# Helical minibinder variants against a bacterial antitoxin subunit

The site on this target, the antitoxin subunit of a bacterial toxin-antitoxin system, poses a mixed chemical problem. Its helices present aromatic and aliphatic side chains among charged ones, many of them lysines. A binder has to cover the nonpolar surface while leaving nearby charges and hydroxyl groups a partner or access to water. All structures and changes in binding described here come from computation, not measurement.

Target sequence: MPLDASRYLQLTDDEIEHIDQFLFRFAKLQDAIGEKLFIAMLEFLKEENLRSKPFIDILNRLEQLELLEDKNVWLELRKIRNSIAHQYEDEPKQATDALNTIYQAKATLDSIYSLLKTRYISFQDQSYG

Starting design, a 66-residue minibinder: QNFSPIVKLQFAFLEDLVEELAFRGKAKKIRKKLKEAREKADSMSNEELAKYLQEILEEAFSILEQ

A model of the two together, with the target as the first chain:
């Protein structure tokens, strides 16, 4: 939900609560993908020694297997996720820029998830073979 | 219980789907079914569990597409 500075200044307490829920759920969703789903996909594809690899190597392998289109997009999502503690700046333009960035990031995260879903469905239909 | 790779993947997907459905306020039913699946998992073979989890996954995917 894109915001401008004037709308930001008129947010009700209920709207702020909904934004806070969005931020917390964005962080949880991204963590679930990065900590669990990426690894589980690679394990299913018989990749070995995943726990001993630097995470950049995990991302490179996901890219090679076409489970992730662009690892740099994921790395940018991690930066955004790590910045969530600094939401609600005093300056309306800075605050709206940060919130709009996170809103856009959810759409990008949805695209990454959608690719993983498509690949999972392909495995179940055996159309990959 | 040593889960097969497909069962591990199914659980990981369901954990992610619950968080995605929560964005839409539609996670309650799937969260309950995932909890029940975890409670029953040790009493099922990997083949039985994979079929059980696949049904939950398909329901969750359907809800997400609404």
């Amino acid at each position: 939900m894109p915001l401008d500075a004037s709308r930001y200044l008129q947010l009700t307490d209920d709207e702020i609560e909904h934004i806070d829920q969005f931020l917390f759920r964005f962080a949880k969703l991204q963590d679930a993908i990065g900590e669990k789903l990426f690894i589980a996909m690679l394990e299913f594809l018989k990749e070995e020694n995943l726990r001993s690899k630097p995470f950049i190597d995990i991302l490179n392998r996901l890219e090679q297997l076409e489970l992730l289109e662009d690892k740099n997009v994921w790395l940018e999502l991690r930066k955004i996720r790590n910045s969530i503690a600094h939401q609600y700046e005093d300056e309306p333009k800075q605050a709206t820029d940060a919130l709009n960035t996170i809103y856009q990031a959810k759409a990008t995260l949805d695209s990454i998830y959608s690719l993983l879903k498509t690949r999972y469905i392909s495995f179940q239909d055996q159309s990959y073979g | 219980q040593n889960f097969s790779p497909i069962v591990k993947l199914q659980f990981a997907f369901l954990e992610d789907l619950v968080e995605e459905l929560a964005f839409r306020g539609k996670a309650k039913k799937i969260r309950k079914k995932l909890k029940e699946a975890r409670e029953k998992a040790d009493s099922m073979s990997n083949e039985e569990l994979a079929k059980y989890l696949q049904e939950i996954l398909e329901e969750a995917f359907s809800i997400l597409e609404q």

The binder meets the target mainly through helix 1, with support from helix 3. Each candidate is made from the working design, the best so far, and compared with it.

## Helix 1 and the end of helix 3

The prediction for Ala12Gly is a large loss of binding. Ala12, in helix 1, rests against target Lys36 and Leu37, whereas glycine only grazes Leu37. Removing the methyl group probably costs both packing and helix stability, and alanine stays.

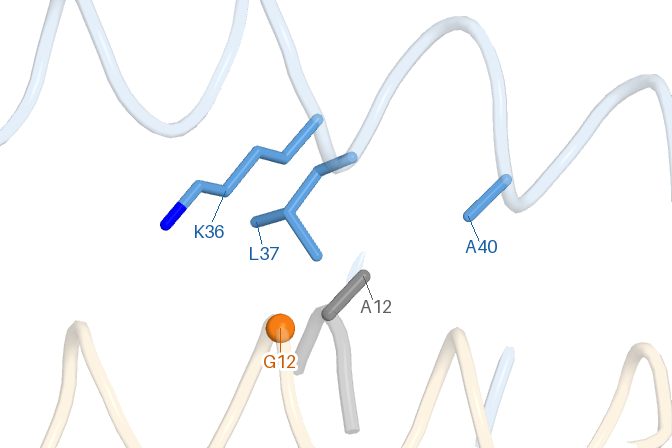
Ala12Gly beside target Lys36, Leu37 and Ala40, with the old side chain gray, the new one orange and target residues blue. Here and below, any dashes link polar atoms that lie close in one sampled model; some don't hold up in repeat predictions, and the text doesn't count them.

For Glu65Ile, the computed consequence for complex formation is a loss. Glu65, at the end of helix 3, forms a salt bridge with target Lys117, while isoleucine makes no lasting contact. The missing charge pair may explain the result in this background, and the mutation is dropped.

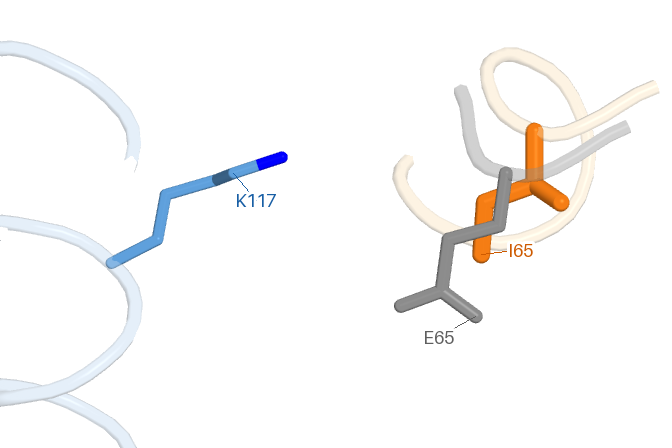
Glu65Ile and target Lys117.

The Pro5Met/Phe13Trp candidate is predicted to bind much less strongly. Methionine keeps proline's contact with target Phe44. Midway along helix 1, tryptophan keeps phenylalanine's contacts with target Leu37, Tyr113, Leu116, Lys117 and Tyr120, and adds a hydrogen bond to Tyr113. However, binder Ala12 and Asp16 both lose their packing against target Leu37. The larger ring may wedge the surfaces apart, but neither mutation is tested alone. Both are set aside.

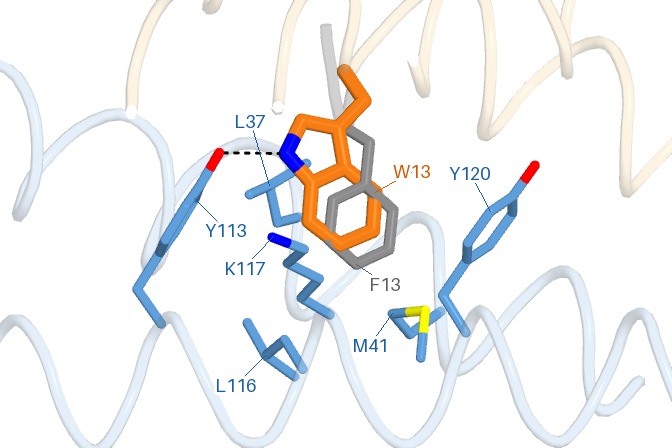
Phe13Trp among target Leu37, Met41, Tyr113, Leu116, Lys117 and Tyr120.

Given Ile6Leu/Phe13Met, the binder is expected to bind better, and this becomes the working design. Leu6 lies against target Phe44 as isoleucine does. Met13 keeps most of the ring's contacts, loses target Leu116 and gains a hydrogen bond involving the backbone with target Tyr113. Leucine suits a helix better than isoleucine, and flexible methionine may fit more easily, so either could be responsible.

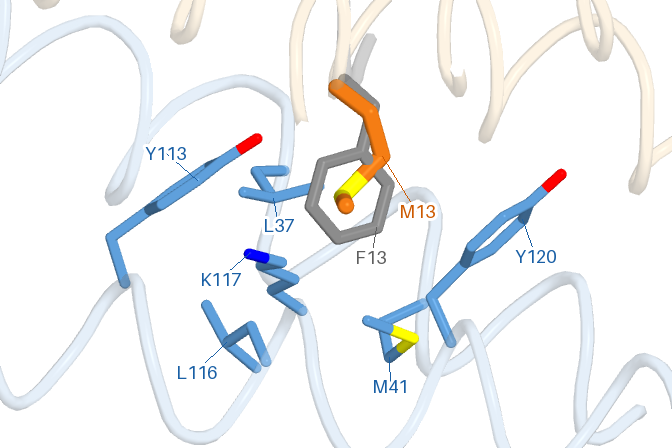
Phe13Met among target Leu37, Met41, Tyr113, Leu116, Lys117 and Tyr120.

## Around target Tyr113 and Lys117

Glu47Gln/Phe61Arg amounts to a large predicted setback and is not kept. Both positions lie in helix 3. Position 47 has no stable target contact before or after, whereas Phe61 leans on target Lys117 and arginine loses that contact. Replacing a ring with a positive charge beside a lysine is the likelier cause, though the pair does not isolate it.

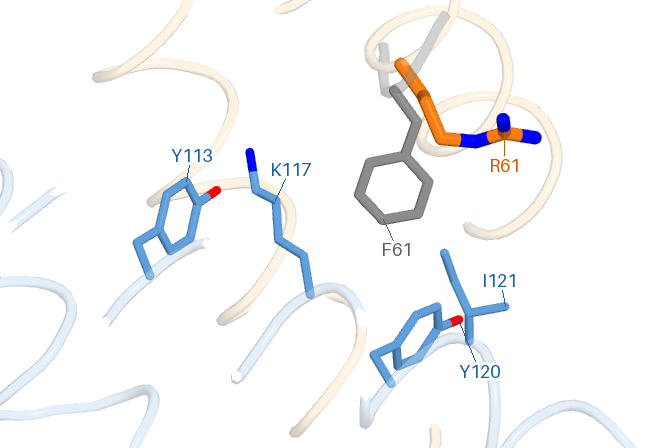
Phe61Arg near target Tyr113, Lys117, Tyr120 and Ile121.

As a variant of the working design, Leu17Thr is a stronger predicted binder and is carried forward. In helix 1, leucine's nonpolar contact with target Tyr113 gives way to a hydrogen bond from threonine. Binder Glu20 and Leu64 also settle against that tyrosine, suggesting that the small polar side chain both supplies a partner and lets its neighbors approach.

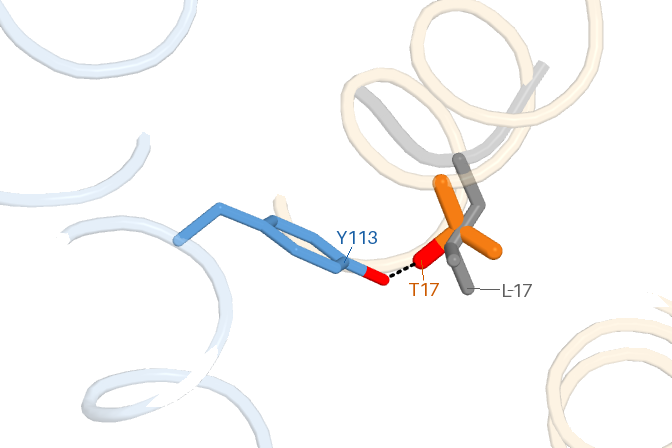
Leu17Thr and target Tyr113.

The prediction for Glu65Asp is essentially no change in binding. In the current working design Glu65 only brushes target Lys117, while aspartate forms a salt bridge with it. Such a pair may gain little over contact with water, and glutamate stays.

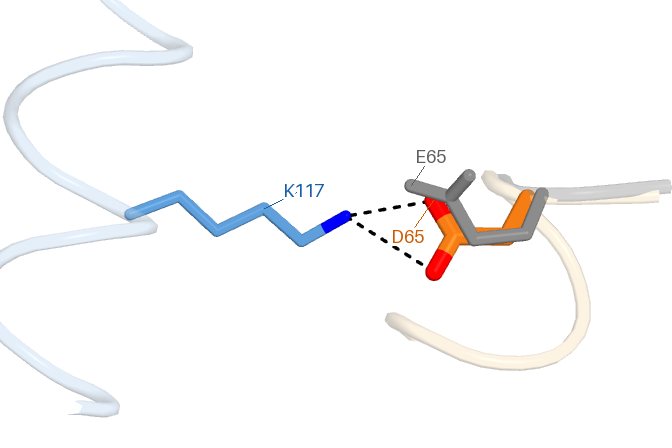
Glu65Asp and target Lys117.

## Along helix 1 and across to helix 3

For Lys8Arg, the modelled effect on complex formation is negligible. Early in helix 1, either side chain only skims target Ala40 and Glu43. With the charge preserved and no firm contact added, there seems little to distinguish them, so lysine remains.

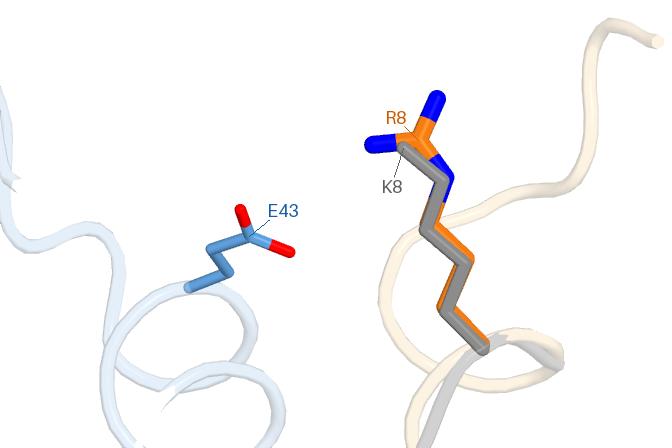
Lys8Arg and target Glu43.

The Gln10Trp candidate is predicted to bind less strongly and is dropped. Gln10, in helix 1, lies against target Tyr120 and hydrogen bonds to it. With tryptophan the binder adopts a different pose, in which position 10 meets target Leu29 and Tyr113. The bulky ring probably cannot reproduce glutamine's fit.

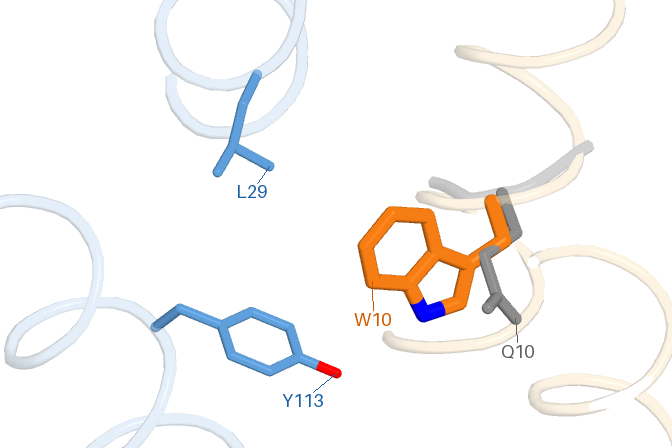
Gln10Trp near target Leu29 and Tyr113, with the old binder laid onto the new pose.

With Leu6Ile/Glu20Asp, the binder is expected to bind far worse, and the pose again changes. Position 6 moves from target Phe44 to Leu37 and Lys117. Position 20 gives up target Leu29, Tyr113 and a salt bridge with Lys106, pairing with target Lys28 instead. Isoleucine is compatible with the starting pose, which casts suspicion on aspartate's shorter reach without proving it. Neither is kept.

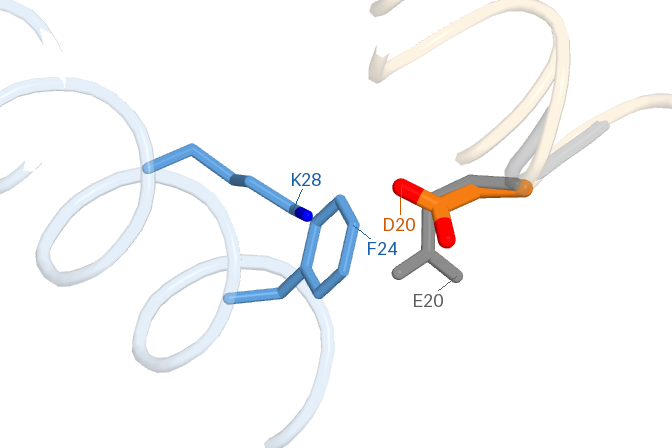
Glu20Asp near target Phe24 and Lys28, with the old binder laid onto the new pose.

Glu65Ile, now made in the current working design, amounts to a neutral change in the prediction and is not adopted. Isoleucine again finds no lasting contact, but the glutamate it replaces is only loosely in touch with target Lys117. There is presumably less to lose than in the starting design.

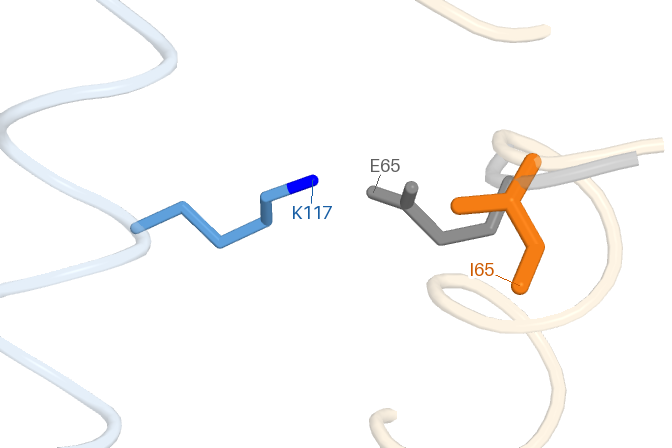
Glu65Ile beside target Lys117.

Relative to the working design, Ala22Leu/Phe61Asp is a far weaker predicted binder and is set aside. Beforehand, Ala22 in helix 1 just reaches target Arg25, and Phe61 covers target Lys117, Tyr120 and Ile121. The candidate cannot be placed reliably on the target, so its contacts are unknown. Losing the ring is a plausible cause, consistent with the Phe61Arg pair, but Ala22Leu may contribute.

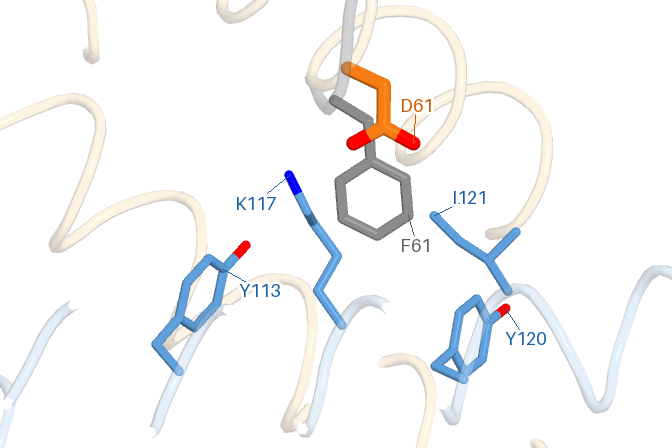
Phe61Asp near target Tyr113, Lys117, Tyr120 and Ile121, with the candidate laid onto the earlier design's pose.

## The middle turns of helix 1

The prediction for Glu19Asp is no appreciable change in binding. Aspartate loses glutamate's packing against target Lys28 but keeps the salt bridge to it and the contact with target Leu29. Side-chain length appears to matter little here, and Glu19 stays.

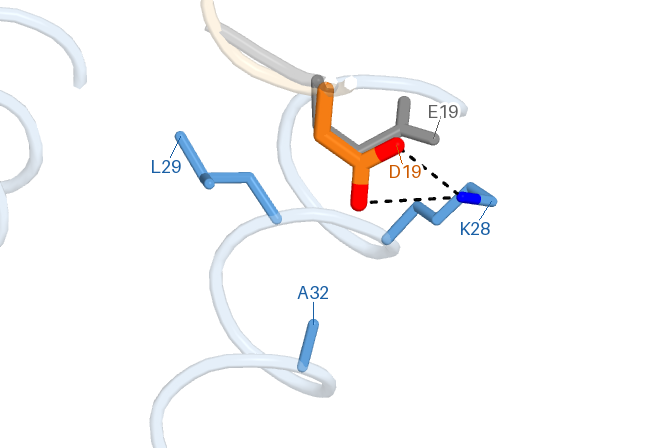
Glu19Asp beside target Lys28, Leu29 and Ala32.

For Thr17Met, the computed consequence for complex formation is a loss. The hydrogen bond to target Tyr113 reverts to nonpolar packing, and binder Met13 loses its contact with that ring. Leucine and methionine both trail threonine, which supports a preference for a small hydrogen-bonding residue. Thr17 is retained.

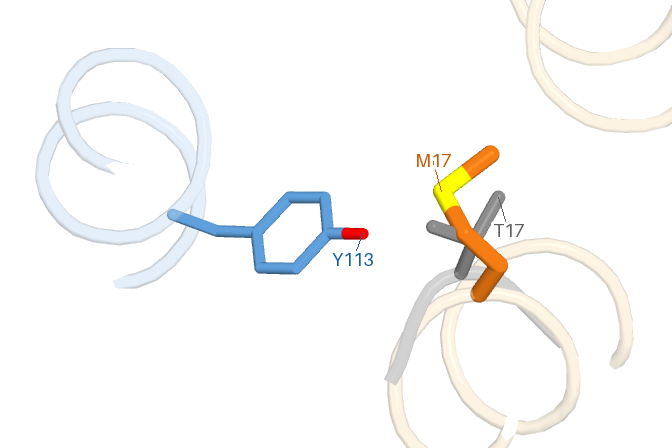
Thr17Met and target Tyr113.

The Met13Leu candidate is predicted to bind about as strongly. In this working design methionine touches target Leu37, Tyr113, Leu116, Lys117 and Tyr120, while leucine keeps only Leu37 and Tyr120. The lost contacts carry no evident cost, perhaps because a medium-sized nonpolar side chain is sufficient. Methionine stays.

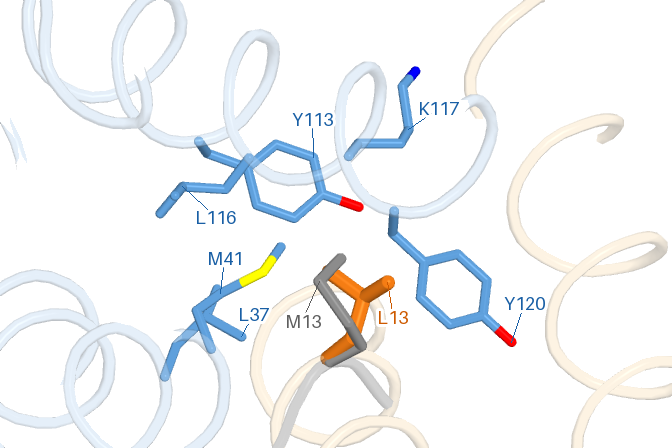
Met13Leu among target Leu37, Met41, Tyr113, Leu116, Lys117 and Tyr120.

Given Asp16Ala, the binder is expected to bind better, and the mutation is kept. Aspartate lies against target Leu29, Ala32, Ile33, Leu37 and Tyr113, while alanine touches only Tyr113. Binder Glu19 also loses its salt bridge with target Lys28, although binder Pro5 and Thr17 gain packing. The likely benefit is the removal of a carboxylate from largely nonpolar surroundings, where it sheds water without finding a countercharge.

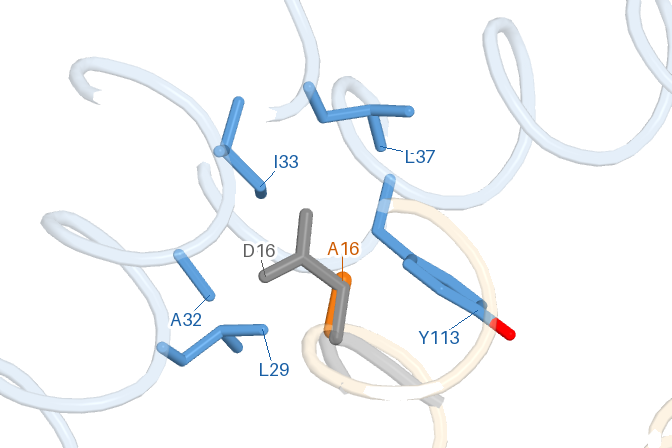
Asp16Ala among target Leu29, Ala32, Ile33, Leu37 and Tyr113.

## The whole interface

The best design in the series is Ile6Leu/Phe13Met/Asp16Ala/Leu17Thr. It is predicted to bind far better than the starting design, and its interface is modelled with confidence.

Final sequence: QNFSPLVKLQFAMLEATVEELAFRGKAKKIRKKLKEAREKADSMSNEELAKYLQEILEEAFSILEQ

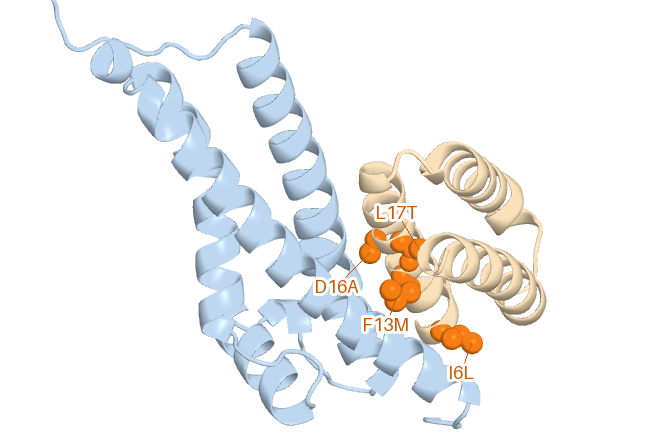
The final complex, with the target pale blue, the binder pale orange and side chains that differ from the start as orange spheres.

The predictions favor a largely nonpolar face on binder helix 1. Leu6 and Leu9 cover target Phe44, Ala12 and Met13 meet target Leu37, and Phe23 sits against target Phe22 and Phe26, although binder positions 9 and 23 are never varied. Position 13 accepts methionine or leucine, and position 16 does better with alanine than aspartate.

The favored polar residues have specific partners: binder Gln10 with target Tyr120, binder Thr17 with target Tyr113 and, less certainly, binder Glu20 with target Lys106. On helix 3, Phe61 appears worth keeping against target Lys117, Tyr120 and Ile121. Binder positions 8, 19 and 65 tolerate swaps that preserve charge.

The predictions disfavor glycine at binder position 12, tryptophan at 10 and larger nonpolar residues at 17. On the weaker evidence of paired mutations, they also argue against tryptophan at 13, a shorter acid at 20 and a charge of either sign at 61.